# Mutating a minibinder against a sugar ABC transporter ATPase

The target was a sugar ABC transporter ATPase from Burkholderiaceae, possibly just one domain of it.

Target sequence: MKRFLLLLPAALLAACGSAPSSDSAASGSAPMIYVSSARPAHAIANCLDSRLSGTEQSQHNGVTDITVGSRSYFVTLTPSGGGSVVKVVRGTGSEPAEEAMRFAIARCVI

Starting minibinder sequence: DVARRIIKKAEEIISGGKSPEEFEKLEKEIKETKAISESKKQLVLAVLQQFKKSESSDKKSDLLKIFYALLNQ

Co-folded model of the target and the binder:
Amino acid sequence: MKRFLLLLPAALLAACGSAPSSDSAASGSAPMIYVSSARPAHAIANCLDSRLSGTEQSQHNGVTDITVGSRSYFVTLTPSGGGSVVKVVRGTGSEPAEEAMRFAIARCVI
Amino acid sequence: DVARRIIKKAEEIISGGKSPEEFEKLEKEIKETKAISESKKQLVLAVLQQFKKSESSDKKSDLLKIFYALLNQ
């Protein structure tokens, strides 16, 4: 139990996706938010658009991408089992503050 | 278990209008638990911070619903 901690992180890095690299590290930084939601991607996207300023949305291969502000946050909504996996990567912008962004996500993924 | 205990404490503090000390104890407990993923902790803490800023009873009720939904998923 105690000595398997090193092995468990490596096993998680071998999870699905593209290369066996860490999902959180594959894009250059760990995701700010990584959670599952029972809501479909379109419902989450509409909720975020109504609550956040400066959102732009696009869809590619069933995945919804949302840019918040100019380059403040990058949201990816991936359909999974009737719901969505929500991933947020922090960009270079300063607004909205991380707390406000987390609250907006919290409201929209329930 | 731990998640349900945190929910119960949060409900008591939020509904009872308890002291800032009780808020800080709850925040520390949420930060230190290993029963909740780090991403979920950060969402829960953001909701709790909004509650500390809110003076409206309607907003407090909405915040409590969000808090409950996050911890029961």
């Amino acid at each position: 139990m105690k000595r398997f901690l090193l092995l468990l992180p490596a096993a998680l890095l071998a999870a699905c996706g593209s290369a066996p690299s860490s999902d959180s590290a594959a894009s250059g930084s760990a995701p700010m938010i990584y959670v599952s939601s029972a809501r479909p991607a379109h419902a989450i996207a509409n909720c975020l658009d109504s609550r956040l300023s400066g959102t732009e949305q696009s869809q590619h291969n069933g995945v919804t991408d949302i840019t918040v502000g100019s380059r403040s946050y990058f949201v990816t909504l991936t359909p999974s089992g009737g719901g969505s996996v929500v991933k947020v990567v922090r960009g270079t912008g300063s607004e909205p503050a991380e707390e406000a962004m987390r609250f907006a996500i919290a409201r929209c993924v329930i | 278990d731990v998640a349900r205990r945190i929910i119960k404490k949060a409900e008591e503090i939020i509904s009872g209008g308890k002291s800032p000390e009780e808020f800080e104890k709850l925040e520390k407990e949420i930060k230190e638990t290993k029963a909740i993923s780090e991403s979920k902790k950060q969402l829960v803490l953001a909701v709790l911070q909004q509650f500390k800023k809110s003076e409206s009873s309607d907003k407090k009720s909405d915040l409590l619903k969000i808090f409950y939904a996050l911890l029961n998923q």

All structures and binding effects described here were predicted by computation, and none was measured experimentally.

## Candidate 1: p.Leu43Pro

Leu43, in the binder's third helix, nestled among the target's Ile33, Val35, Arg102, Ile105 and Ala106. Replacing it with proline sharply reduced predicted binding, and the starting design was kept.

The variant could not be placed reliably on the target. Proline lacks the backbone NH that a helix uses for hydrogen bonding, so it probably distorted the helix while also removing leucine's hydrophobic reach.

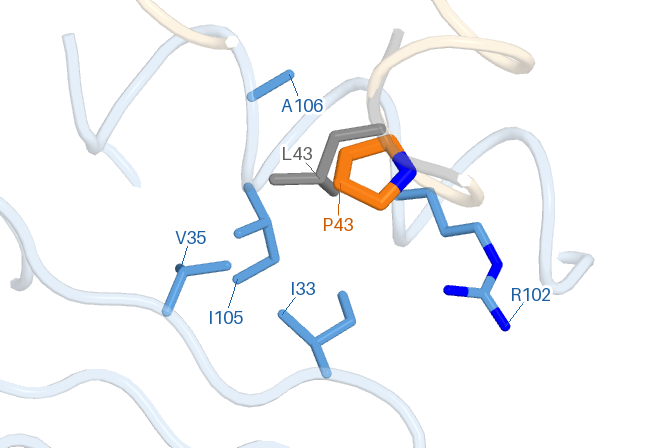
The p.Leu43Pro mutation overlaid on the earlier pose, with the old side chain in gray, the new one in orange, and target residues Ile33, Val35, Arg102, Ile105 and Ala106 in blue. Only one of the repeated predictions is pictured each time, with dashes for its possible hydrogen bonds; the text follows the consensus of the predictions, so the two can differ.

## Candidate 2: p.Leu43Tyr and p.Gln73Ser

Here the same leucine became tyrosine, while the binder's last residue, Gln73, which only grazed the target's Ser36, Val109 and Ile110, became serine. The pair was predicted to destabilize the complex severely and was dropped.

No dependable binding geometry emerged. A rigid aromatic ring may be too bulky for the space leucine occupied, although a contribution from the serine could not be excluded.

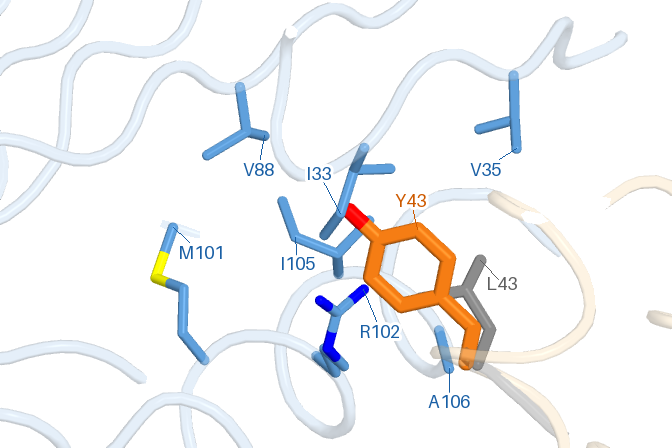
The p.Leu43Tyr mutation overlaid on the earlier pose, near target residues including Ile33, Val35, Arg102, Ile105 and Ala106.

## Candidate 3: p.Gln50Met and p.Ala69Ser

Gln50, in the third helix, lay against the target's Phe103, and Ala69, in the fourth, touched the target's Ile110. With methionine and serine in their places, predicted binding was reduced, so neither was retained.

Met50 reached both Phe103 and Glu99 of the target, and Ser69 still met Ile110. The contacts had survived, but their chemistry may have been less suitable: a nonpolar side chain now bordered an acid, and a hydroxyl bordered a hydrocarbon.

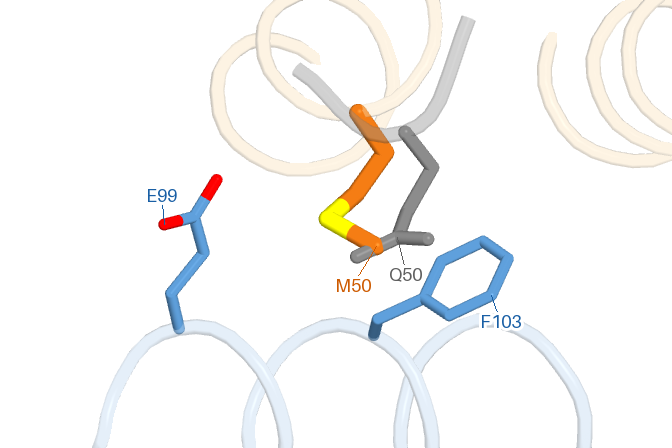
The p.Gln50Met mutation beside the target's Glu99 and Phe103.

## Candidate 4: p.Val44Ala

Val44, in the third helix, had no consistent contact with the target. Trimming it to alanine left predicted binding essentially unchanged, and valine stayed.

Ala44 did not engage the target either. Elsewhere, the binder's Ser39 picked up the target's Ile33, while the binder's Ile66 and Leu70 lost touch with the target's Phe103 and Ile110, respectively. These shifts apparently had little net effect.

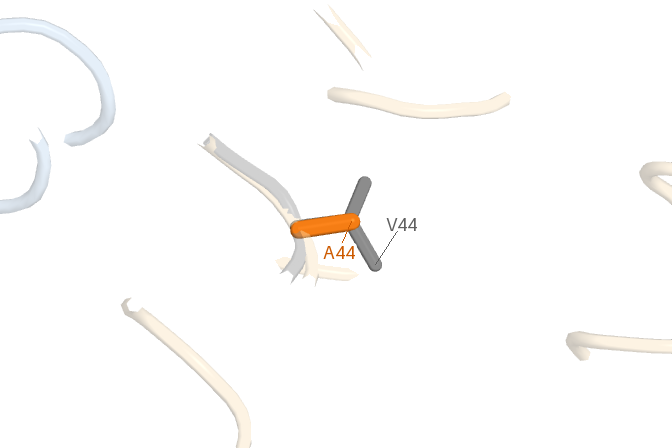
The p.Val44Ala mutation, with no target residue close enough to draw.

## Candidate 5: p.Leu43Ile and p.Lys53Tyr

This candidate put isoleucine in the hydrophobic site filled by Leu43, and tyrosine in place of Lys53, which formed a salt bridge with the target's Glu99. Predicted binding was greatly reduced, and both were discarded.

The position of the binder became uncertain. Tyrosine could not supply lysine's positive charge, and isoleucine has a different shape from leucine, so either change might have been responsible.

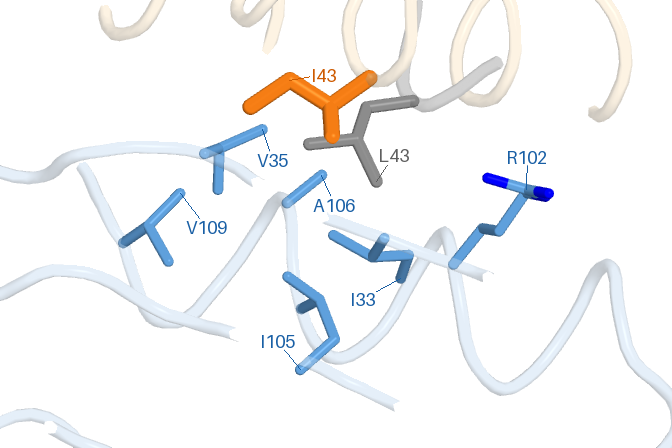
The p.Leu43Ile mutation among the target's Ile33, Val35, Arg102, Ile105, Ala106 and Val109.

## Candidate 6: p.Gln42Trp and p.Leu43Met

Gln42, in the third helix, rested against the target's Arg102. It became tryptophan, while neighboring Leu43, between the target's strand and helix, became methionine. Predicted binding was about the same, and the starting design remained the best design so far.

Trp42 still leaned on Arg102. Met43 kept the target's Val35, Ile105 and Ala106 but gave up Ile33 and Arg102. The binder's Ser39 gained Ile33, and its Ile66 lost Ala106. Flexible, unbranched methionine probably adapted to the leucine site, though the two mutations could have offset each other.

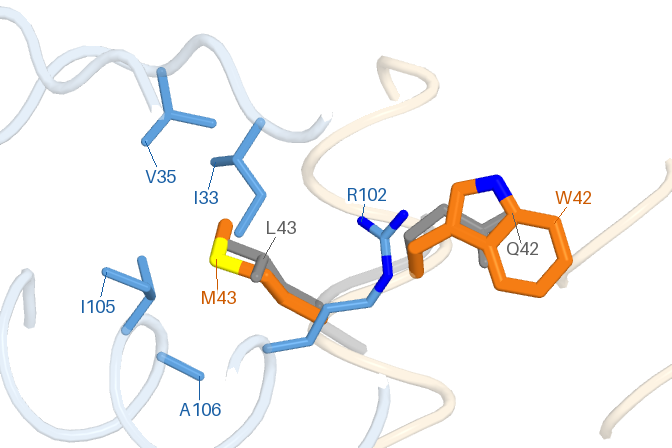
The p.Leu43Met and p.Gln42Trp mutations beside the target's Ile33, Val35, Arg102, Ile105 and Ala106.

## Candidate 7: p.Leu43Ile

This time isoleucine was the only change, replacing the leucine that touched the target's Ile33, Val35, Arg102, Ile105 and Ala106. It was predicted to strongly destabilize the complex and was not adopted.

Again the binder had no well-defined placement, so this mutation was enough to produce the kind of loss seen in candidate 5. Isoleucine matches leucine in size but branches at the beta carbon, next to the backbone. The site seemed to need an aliphatic chain that extended outward without that early branch, as leucine and methionine do.

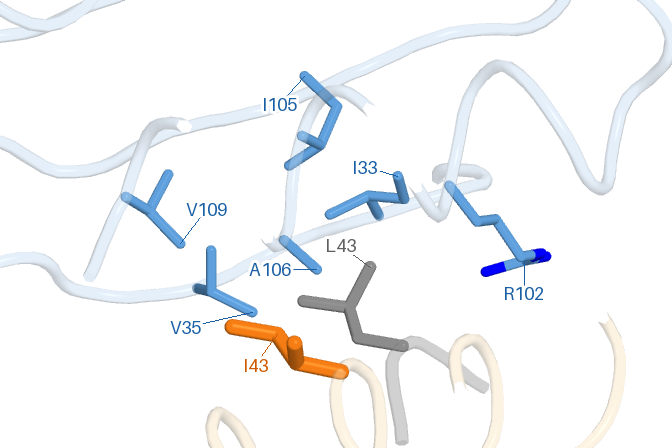
The p.Leu43Ile mutation with the target's Ile33, Val35, Arg102, Ile105, Ala106 and Val109.

## Candidate 8: p.Ser39Ala

Ser39, early in the third helix, sat against the target's Tyr34 and hydrogen-bonded to its backbone. Changing it to alanine reduced predicted binding, and serine was kept.

The modelled arrangement was too uncertain to assign new contacts. Alanine is serine without the hydroxyl, so the likeliest cause was loss of the hydrogen bond to the target's strand.

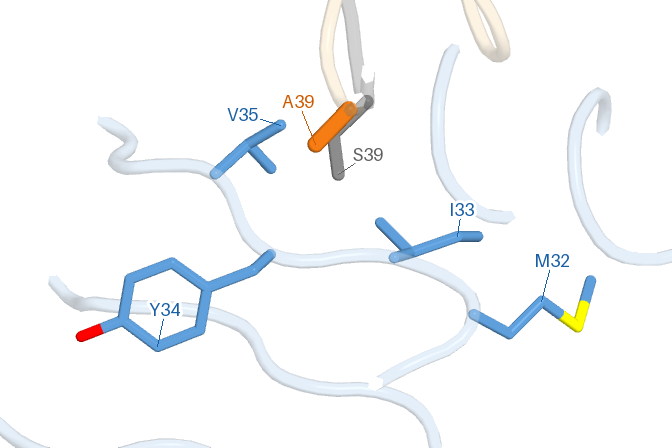
The p.Ser39Ala mutation beside the target's Met32, Ile33, Tyr34 and Val35.

## Candidate 9: p.Gln50Pro and p.Ala69Val

Proline replaced Gln50, next to the target's Phe103, and valine replaced Ala69, next to the target's Ile110. Together they were predicted to destabilize the complex, and they went no further.

Pro50 lost Phe103 and only brushed the target's Glu99. The binder's Ile66 also lost Phe103, while Val69 maintained the Ile110 contact. A disturbed helix and poorer coverage of the aromatic ring were plausible causes, but valine's share was unknown.

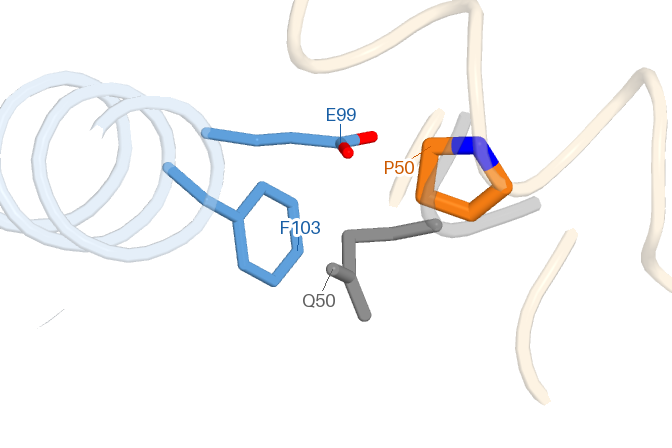
The p.Gln50Pro mutation near the target's Glu99 and Phe103.

## Candidate 10: p.Ser39Val

Valine took the place of Ser39, the hydrogen-bond partner of the target's Tyr34 backbone. Predicted binding was reduced by a wide margin, so the starting design stood.

No trustworthy complex was obtained. Like alanine, valine has no hydroxyl, and its branched bulk may also have crowded the strand, which would account for the larger loss.

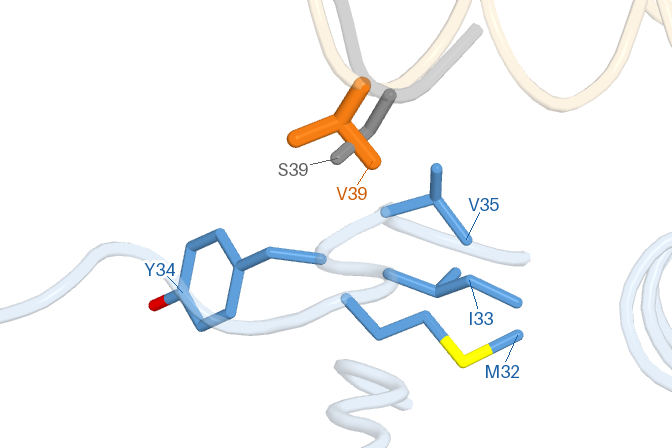
The p.Ser39Val mutation beside the target's Met32, Ile33, Tyr34 and Val35.

## Candidate 11: p.Gln42Gly

Gln42, which lay along the target's Arg102, was changed to glycine. Predicted binding was improved, making this the best design so far and the basis for the next candidate.

Gly42 made only a glancing contact with Arg102, so the contacts did not explain the gain. Glutamine's packing was evidently dispensable. Simple relief of crowding was doubtful, since tryptophan had been accommodated here in candidate 6.

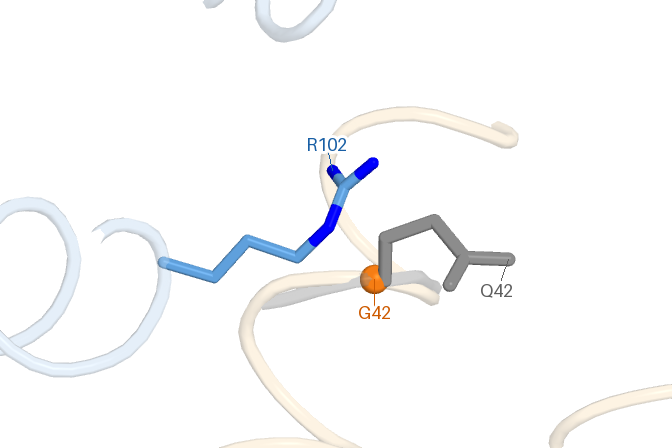
The p.Gln42Gly mutation next to the target's Arg102.

## Candidate 12: p.Asn72Gln

Asn72, at the end of the fourth helix, had no lasting contact with the target. Lengthening it to glutamine made no appreciable difference to predicted binding, and asparagine was retained.

Gln72 also stayed clear of the target, as seemed reasonable for an exchange of similar amides outside the interface.

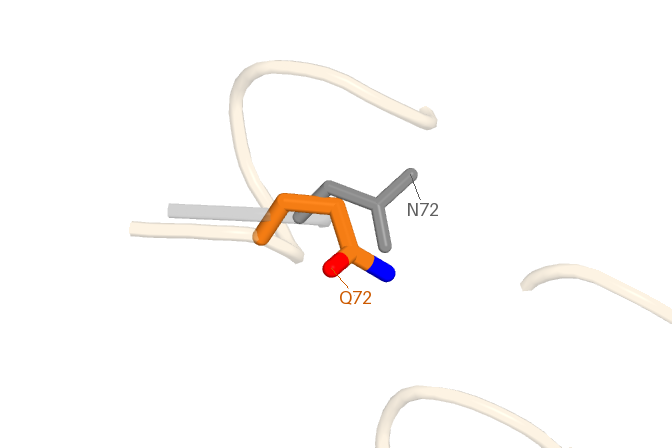
The p.Asn72Gln mutation, with no target residue near enough to show.

## Candidate 13: p.Val47Ile and p.Ile66Gln

Val47, in the third helix, touched the target's Phe103, while Ile66, in the fourth, touched the target's Ala106 and Ile110. Switching them to isoleucine and glutamine was predicted to destabilize the complex markedly, and the pair was rejected.

The variant found no convincing fit. Glutamine brought a polar amide to a hydrophobic surface, and the extra carbon at position 47 may have crowded Phe103. Neither was tested alone.

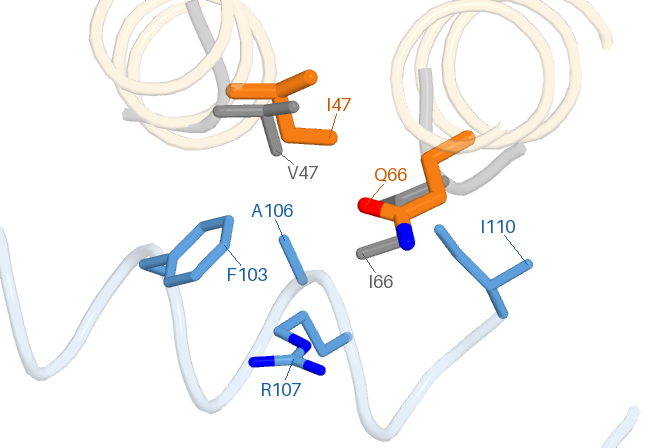
The p.Ile66Gln and p.Val47Ile mutations near the target's Phe103, Ala106, Arg107 and Ile110.

## Candidate 14: p.Lys53Arg

Lys53, the salt-bridge partner of the target's Glu99, became arginine. Predicted binding was effectively unchanged, and lysine stayed.

Arg53 formed the same bridge, suggesting that either long, positively charged side chain could serve here.

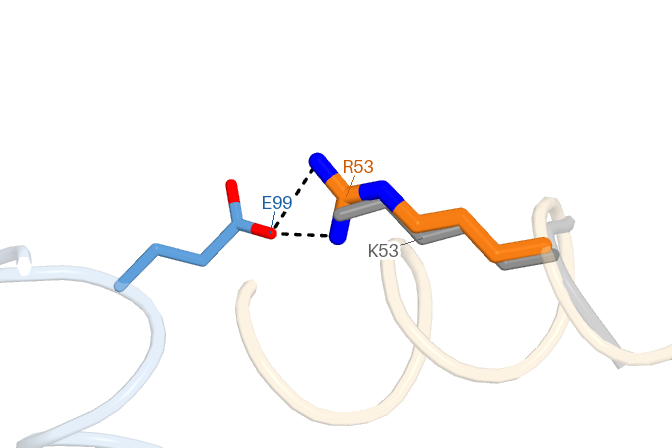
The p.Lys53Arg mutation beside the target's Glu99.

## Candidate 15: p.Gly42Asp and p.Gln50Ile

Gly42, at the fringe of the target's Arg102, became aspartate, and Gln50, against the target's Phe103, became isoleucine. The result was a steep reduction in predicted binding, and the design from candidate 11 remained in place.

The binder's orientation could not be established. Aspartate might have been expected to attract Arg102, but any such benefit was outweighed. Isoleucine may have fitted poorly beside Phe103, although all replacements of Gln50 came with a second mutation, leaving the cause open.

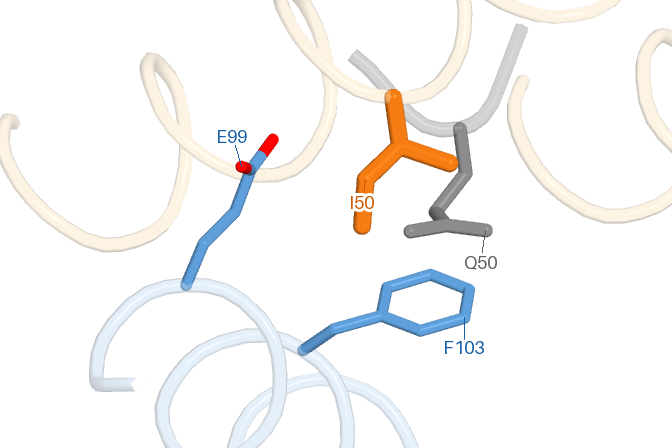
The p.Gln50Ile mutation near the target's Glu99 and Phe103.

## Candidate 16: p.Gln49Arg and p.Phe51Leu

In the third helix, Gln49 touched the target's Glu99, while Phe51 had no regular contact with the target. They became arginine and leucine, respectively. Predicted binding was greatly improved, and both mutations joined Gly42 in the best design so far.

Arg49 formed a salt bridge with Glu99, and the binder's Ala46 gained contact with that glutamate too. Leu51 remained away from the target. Turning a neutral contact into a charge pair was an attractive explanation, but leucine might also have helped by adjusting the binder's own packing.

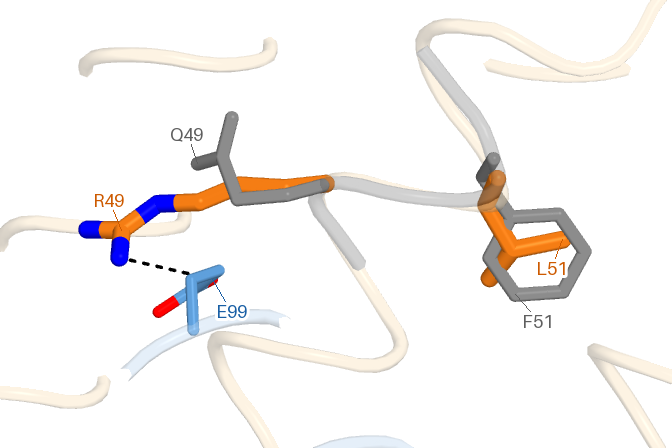
The p.Gln49Arg and p.Phe51Leu mutations, with the target's Glu99.

## Candidate 17: p.Ile30Val

Ile30, in the binder's second helix, did not consistently touch the target. Shortening it to valine was predicted to destabilize the complex, so isoleucine was kept.

Val30 was likewise out of contact, and the interface offered no explanation. The missing carbon may have loosened the packing that supported the binding helices.

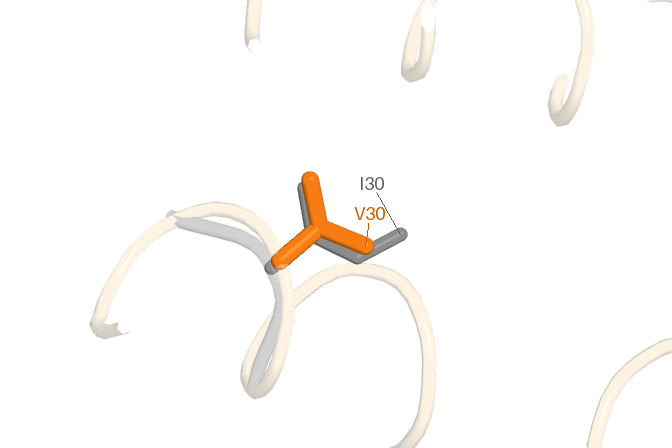
The p.Ile30Val mutation, with no target residue within drawing range.

## Candidate 18: p.Ala46Leu and p.Leu70Ile

Ala46, in the third helix, was tucked against the target's Glu99, Arg102 and Phe103, and Leu70, in the fourth, met the target's Ala106 and Ile110. With leucine at 46 and isoleucine at 70, predicted binding was heavily reduced, and neither was carried forward.

The complex could no longer be modelled with confidence. Leucine may have been too large where the helices approached closely, and beta branching at position 70 could have added to the mismatch.

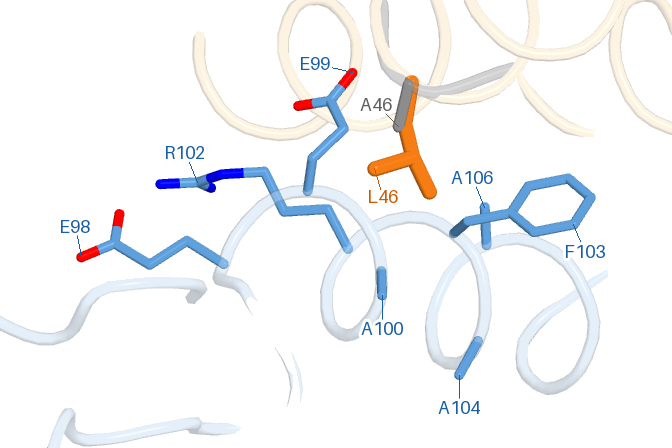
The p.Ala46Leu mutation overlaid on the earlier pose, beside target residues including Glu99, Arg102, Phe103 and Ala106.

## The resulting design

The best design overall was candidate 16, carrying p.Gln42Gly, p.Gln49Arg and p.Phe51Leu. Its predicted binding was greatly improved over the start, and its interface was modelled with confidence.

Final sequence: DVARRIIKKAEEIISGGKSPEEFEKLEKEIKETKAISESKKGLVLAVLRQLKKSESSDKKSDLLKIFYALLNQ

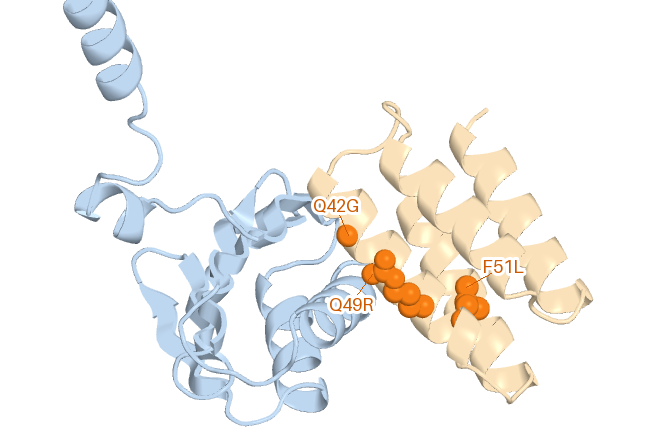
The whole final complex, with the target in pale blue, the binder in pale orange, and side chains that differ from the start as orange spheres.

## What this target wants from a binder

The predictions favored a closely fitted hydrophobic center. The binder's Leu43 sat against the target's Val35, Arg102, Ile105 and Ala106, and methionine was the only replacement tolerated, in a paired change. The binder's Ala46, Val47, Gln50 and Leu63 surrounded the target's Phe103, while its Ile66, Ala69 and Leu70 covered the target's Ile110. The safest choices were small residues at 46 and 69, glutamine at 50 and the existing aliphatic side chains at the others, though the evidence came from paired mutations and Leu63 was never varied.

Around that center, the predictions favored serine at binder position 39, to hydrogen-bond with the target's Tyr34 backbone, and positive charge facing the target's Glu99. Arg49, introduced together with Leu51, supplied that salt bridge in the final design, where Lys53 was no longer among the main contacts. Glycine was preferred at 42 and isoleucine at 30, for reasons the contacts did not reveal.

The clearest things to avoid, according to the predictions, were proline or beta branching at 43 and loss of the hydroxyl at 39. Paired changes also cautioned against an aromatic ring at 43, added bulk at 46, proline at 50 and a polar side chain at 66.